# Designing a minibinder against shikimate kinase

The target was shikimate kinase from *Paenibacillus*.

Target sequence: MLTEKKHDLCHHIILIGFMGTGKSTVGQRLAEYLQAPFIDLDHEVVHRDGRTIPELFEQEGEGYFRDLESKTLMSCLQSDVPCIMSTGGGAVLRSENCEVMIQKGFVVQLTAELETIVARVAGDSNRPLLQGNASERVQQLMDARAGRYGFAHCQIATDQCDVERIINSILEAYDAYCCATKAAE

Starting binder sequence: SKKSLKEQLKALLEYVKEHPKKFDEEQAELLQVAVENIDKFSEKELKNIKKFFSDYFKVYEKYKKKKQ

Predicted complex (target, then binder):
């Protein structure tokens, strides 16, 4: 049904959210389904500069990396060929990045609980890995950044790890977005 | 090295906490969560966590050599 039908991609689809929420995995699978280009913004920065992100931070500092990130983001989104893009968790820290994302595409926040994120980093463990109070600092960071993601057109939880359900939810929200945009023409 | 994976991850966290401006905030906090729960991970899971932070270990190993 939805998996057999191609959508006409008229706008970029941009995935934002905290690290480990599945942005790259979901983005790649969505791009395969839509037969659209996929761009991982962090990988694109690394490709253009030649250094890893930790090397960039250590050698040049965060500001330099954020400049590259912004320039790369804007360059990719200026294309007339719509793409699926995954972003690093910090791409939303600059308001100018958020503005160009909304201007050029449909922005989707992916979310996950901290336990899910840790399980993914540990190699997709299927068992509980955290004690109840161990992660208050990370939860505070996730909560503080939640307000920065609020500009997104929609929010989709990935904790259940059913990529096809996540893709279908994105496509439903995208179709509604496209209908609203078309009506305003 | 002769140090266990747990000892290596704890040492990395100590370095990251001493140099907070050199590391992405999200990844630094995730490393701290992993170390806080270090005894819950199998050896295979610890290897995966180390691989996830491998670029950070490269920066840390450079620092250790310069300090010697």

All structures and binding outcomes here came from computer predictions, not from laboratory measurements.

## The two contact helices and the loop between them

The first variant was F41D/D55P/Y56F. In the starting binder, the first parent, loop residue F41 lay against target V118, A122 and L129. On helix 3, D55 touched target T52 and P54, and Y56 also met P54. Computed binding fell sharply, and the variant could not be placed reliably on the target. Proline may have disrupted the helix, and aspartate may have suited the nonpolar patch poorly, but their effects could not be separated.

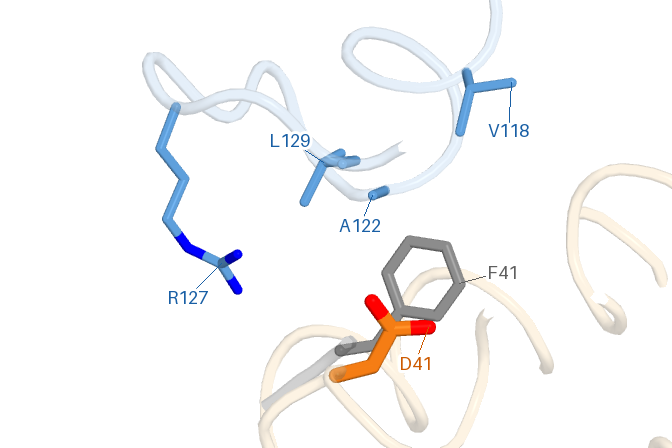
F41D laid onto the parent's pose near target V118, A122, R127 and L129, with the old side chain gray, the new one orange and target residues blue. In every panel, a dashed line is a polar contact in that particular model; some don't hold up in repeat predictions, and the text doesn't count them.

L30D/N37S altered helix 2, where L30 rested on target M19 and I117, while N37 touched target L130 and hydrogen-bonded to the backbone of Q131. This was a much poorer predicted binder, with no dependable pose. Burying a charge among hydrophobic side chains was a likely cost, and serine may have been too short for the hydrogen bond.

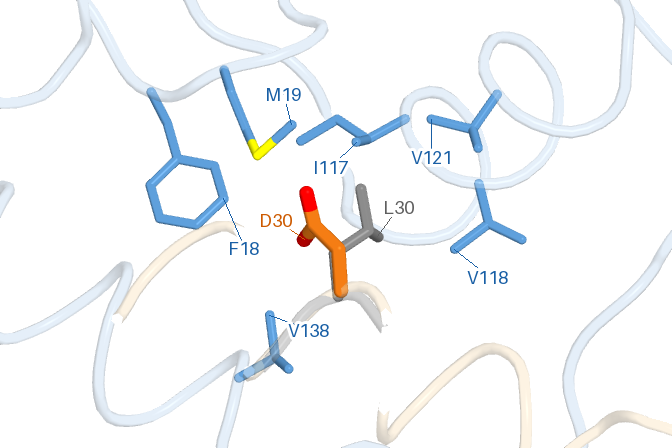
L30D superimposed on the parent's pose, with target M19, I117 and V121 among its neighbors.

F41K/N48S replaced the binder's loop phenylalanine along with N48 of helix 3, which touched target A122 and G123 and hydrogen-bonded to the A122 backbone. Computed binding hardly moved, so the parent stayed. K41 made no lasting contact, but S48 hydrogen-bonded to the backbone of target V121, A122 and G123. Either the ring was dispensable or the serine made up for its loss.

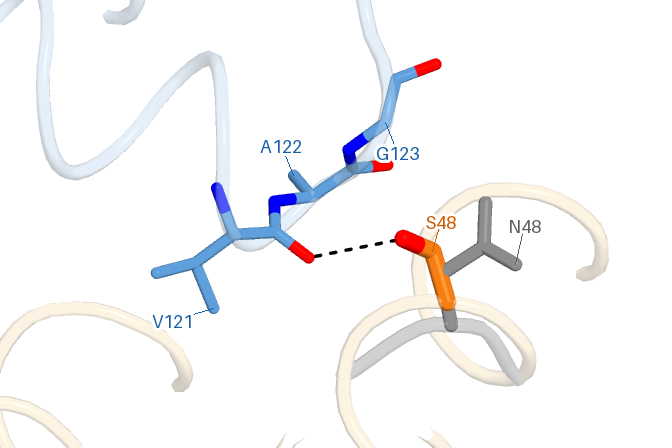
N48S beside target V121, A122 and G123.

N48I changed only that asparagine, the partner of the target's A122 backbone. Computed binding dropped steeply, and no convincing pose remained. Isoleucine is branched and has no side-chain hydrogen-bonding group, which suggested that this stretch of target backbone needed a small polar partner.

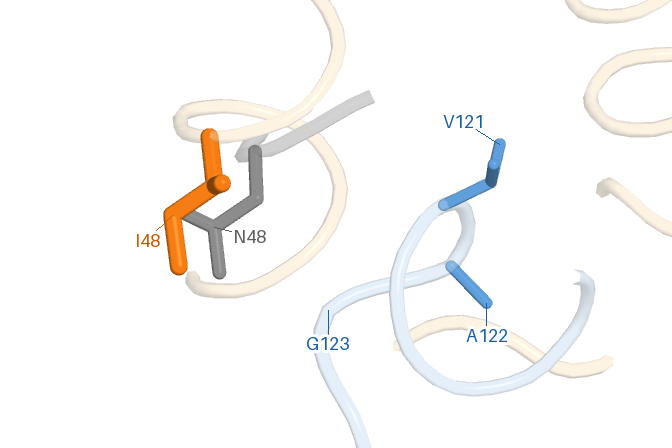
N48I with target V121, A122 and G123.

## Acidic residues facing the target's arginines

E26K reversed a charge on helix 2. E26 had nestled against target F18, M19 and G89, hydrogen-bonded to the M19 backbone and formed a salt bridge with R145. The result was a far poorer predicted binder, without a reliable pose. Lysine would probably be repelled by the arginine, and its side chain cannot accept a hydrogen bond from a backbone NH.

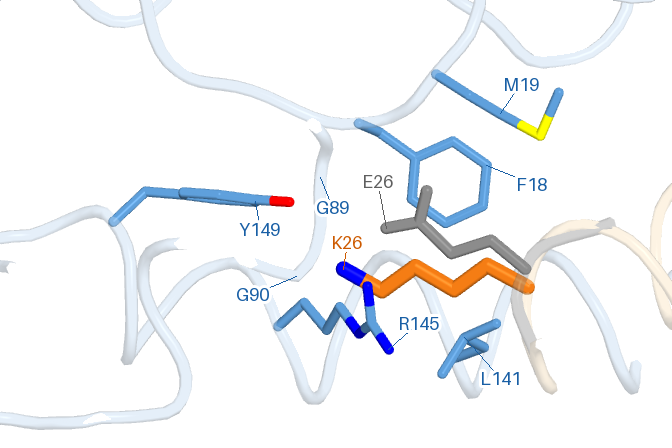
E26K laid onto the parent's pose among target F18, M19, G89 and R145.

E29Q/F41V/E45I altered the binder's loop contact and the helix on each side. E29 touched target L141 and paired with R137, while E45 touched target A122, hydrogen-bonded to S125 and paired with R127. Computed binding went down a long way, leaving the binder's position uncertain. Removing these salt bridges while shrinking the loop side chain may have taken away too much at once.

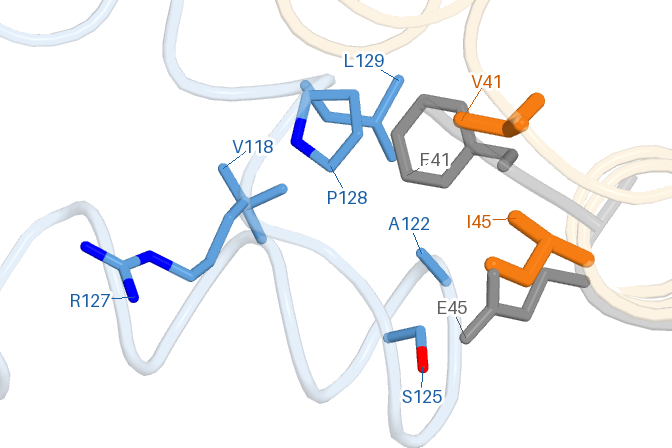
E45I and F41V near target V118, A122, S125, R127 and L129.

E29A/F52N replaced the glutamate paired with target R137 and a helix 3 phenylalanine that lay on target M19 and V121. Computed binding went up, and this variant became the parent. A29 touched target V138, and N52 kept contact with V121. Nearby, binder L30 moved from target I117 to V121, and binder Q32 and V33 gained contacts with target A134 and L130, respectively. Smaller side chains perhaps let helix 2 settle more favorably, and the E29 salt bridge appeared expendable.

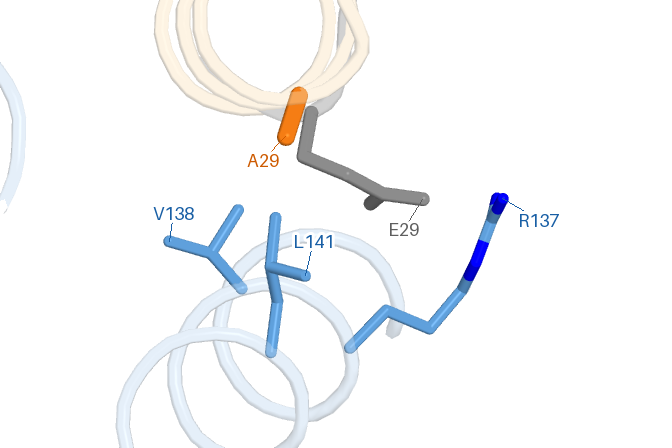
E29A beside target R137, V138 and L141.

D24F/E25Y put aromatic rings around the start of helix 2. D24 had formed a salt bridge with target R66, and E25 had paired with target R145 while touching L141. The variant was a poorer predicted binder. F24 reached target I53, F57 and F65, and Y25 hydrogen-bonded to target R137, but binder E26 lost its hold on the target's M19 backbone and G89. The new contacts apparently did not repay the lost polar ones.

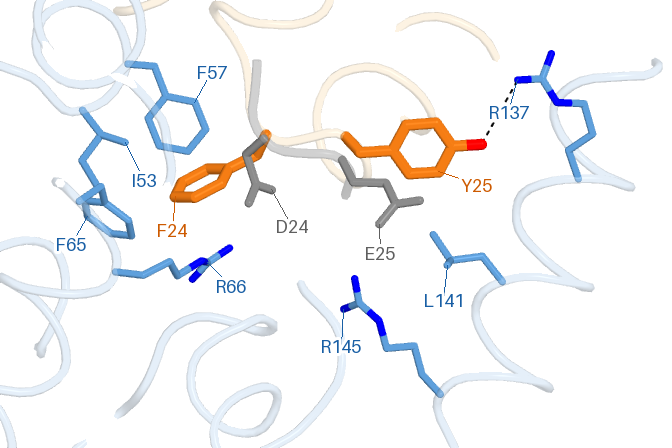
D24F and E25Y with target I53, F57, F65, R66, R137 and R145.

## Along the faces of helices 2 and 3

In Q27V/E45L/D55V, the old binder residues had touched target M19 (Q27), A122 and the like-charged D124 (E45), and T52 and P54 (D55). Computed binding fell greatly, and no trustworthy pose emerged. All three changes exchanged polar side chains for hydrophobic ones, which may have suited these sites badly, though none could be blamed alone.

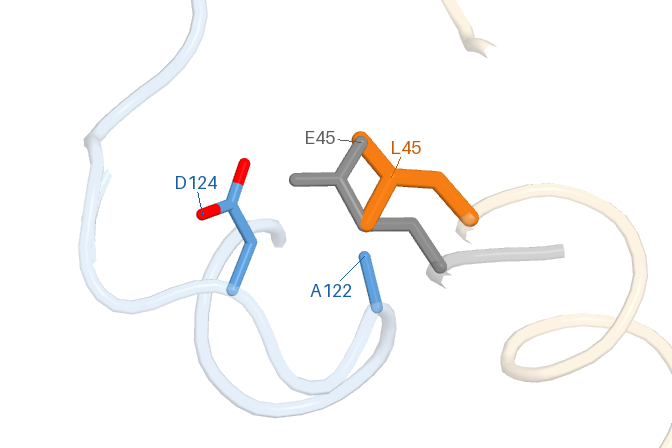
E45L next to target A122 and D124.

V33G/N37T lay farther along helix 2. V33 sat against target L130, A134 and V138, while N37 met target L130 and the Q131 backbone. Computed binding went down. G33 only grazed the target, and T37 lay against target G132 and N133 without the old hydrogen bond. Despite a new salt bridge from binder E36 to target R137, the lost packing and glycine's weak helix preference probably took a toll.

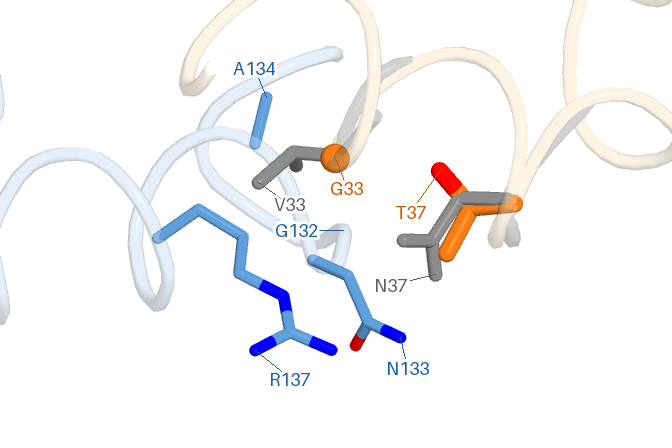
V33G and N37T near target G132, N133, A134 and R137, with the parent laid onto the variant's pose.

Q32W enlarged a helix 2 residue that touched target A134. It gave a better predicted binder and was carried forward. W32 touched the same alanine, so the contacts did not explain the gain.

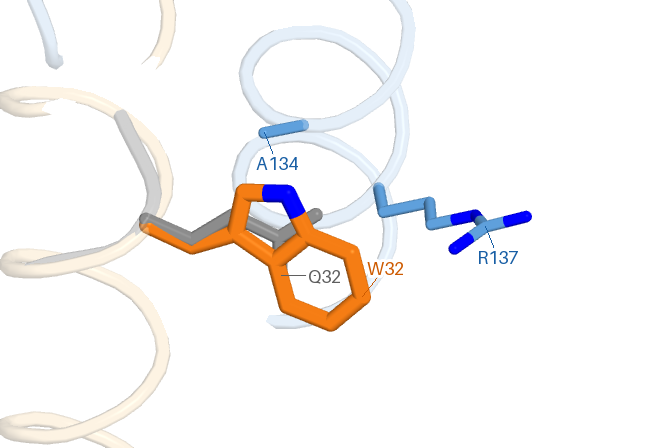
Q32W beside target A134 and R137.

F23R/E26D changed a binder loop residue that brushed target F57 and shortened the glutamate held by target F18, M19, G89 and R145. Computed binding declined. R23 still only brushed F57. D26 kept the R145 salt bridge but lost the M19 backbone bond and the G89 contact, and binder D24 and E25 lost their salt bridges. This suggested that reach mattered as well as charge at position 26, although the new arginine could also have disturbed its acidic neighbors.

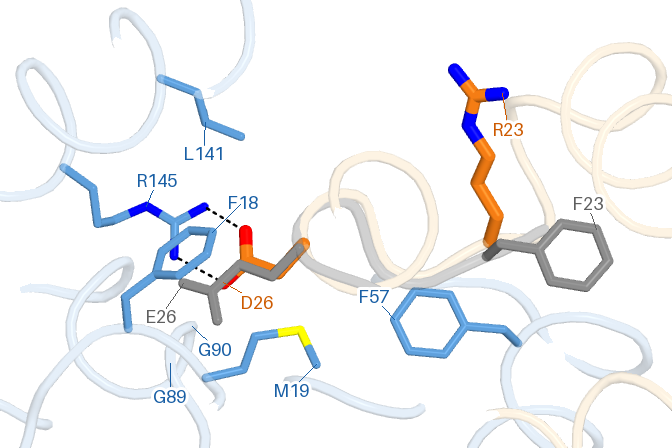
E26D and F23R with target F18, M19, F57, G89 and R145.

L30V/E45Q/K66R spanned both helices. L30 lay on target M19 and V121, E45 sat by target A122 and D124, and K66 had no lasting partner. This variant was a better predicted binder and became the parent. V30 touched target M19 and I117, Q45 hydrogen-bonded to target D124, and R66 formed a salt bridge with target E58. Binder E26 and N52 also gained hydrogen bonds, to target Y149 and the V121 backbone respectively. Relieving a repulsion and adding a charge pair plausibly helped, but no change was tested alone.

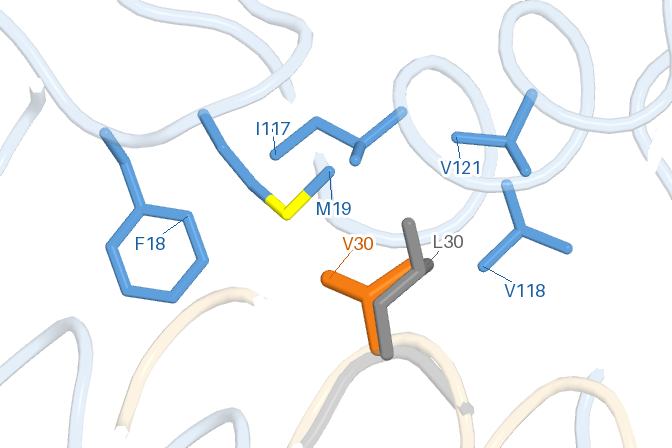
L30V among target F18, M19, I117, V118 and V121.

## The margins of the interface

W32S replaced the binder tryptophan resting on target A134. Computed binding was essentially unchanged, and the parent kept W32. Serine only skimmed target A134 and V138, so the earlier gain at this position probably did not depend on a large ring.

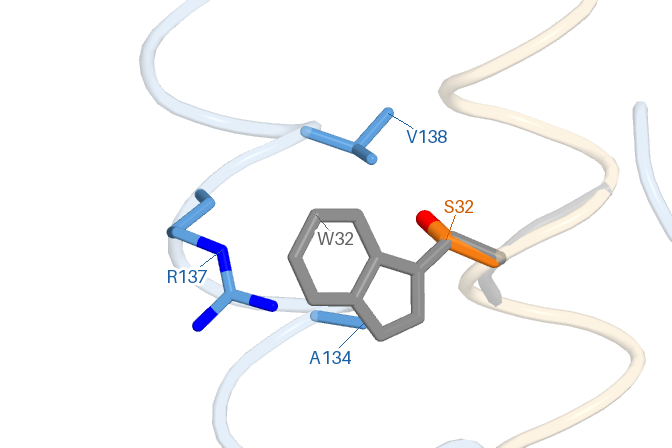
W32S near target A134, R137 and V138.

A34I/F53Y changed A34 on helix 2, which had no steady target partner, and F53 on helix 3, which grazed target V121. Computed binding rose, and both changes were kept. I34 lightly touched target V118 and V121, Y53 still grazed V121, and binder K40 gained a hydrogen bond to target Q131. Such light contacts explained little, though the changes may have adjusted how the helices fitted together.

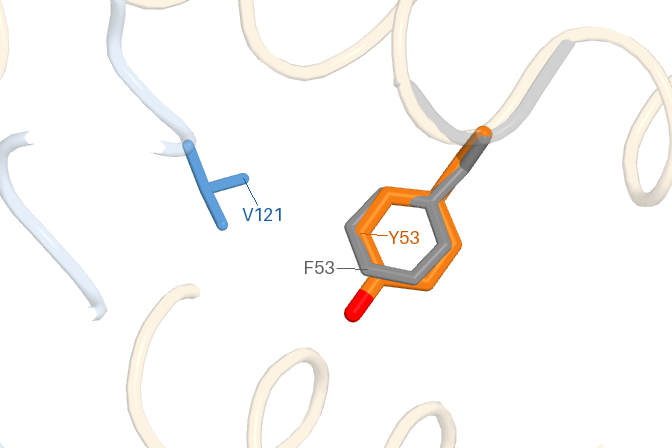
F53Y beside target V121.

K2F/W32S altered K2, a binder loop residue without lasting target contact, and the tryptophan on target A134. It was neither a better nor a poorer predicted binder, so the parent was retained. F2 found no steady partner and S32 again made only glancing contact, consistent with both positions being tolerant.

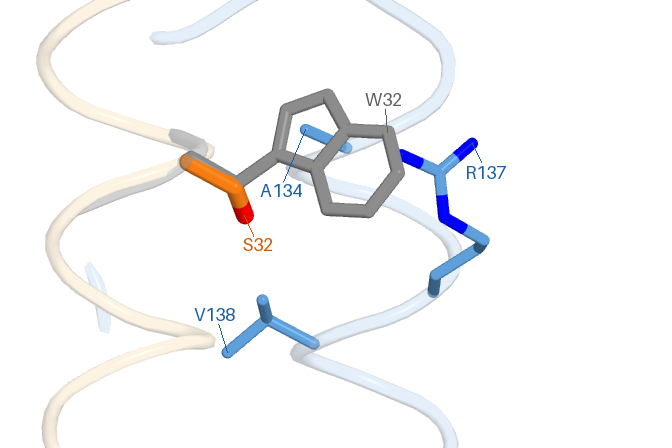
W32S with target A134, R137 and V138.

## What the target wanted from a binder

The best design carried E29A/L30V/Q32W/A34I/E45Q/F52N/F53Y/K66R and was a far better predicted binder than the starting one.

Final binder sequence: SKKSLKEQLKALLEYVKEHPKKFDEEQAAVLWVIVENIDKFSEKQLKNIKKNYSDYFKVYEKYKKRKQ

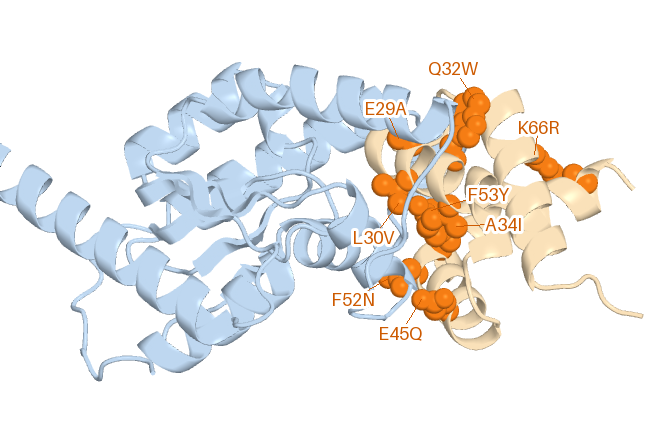
The final complex, with the target pale blue, the binder pale orange and the side chains that differ from the start as orange spheres.

The predictions most clearly favored glutamate at binder position 26, reaching target R145 and the M19 backbone, and a small hydrogen-bonding residue at 48, facing the target backbone around A122. Evidence from combined changes favored acids at binder 24 and 25 for target R66 and R145, and compact nonpolar side chains at 29, 30 and 33 against target M19, L130 and V138. On helix 3, the favored design had neutral amides at 45 and 52, facing target D124 and V121, and arginine at 66 opposite target E58. Binder position 32 accepted tryptophan or serine about equally.

The predictions argued against a positive charge at binder 26 and a branched hydrophobic residue at 48. Less certainly, because they came with other changes, they disfavored aspartate at 26 or 30, aromatic rings at 24 and 25, glycine at 33, hydrophobic residues at 45 and proline within helix 3.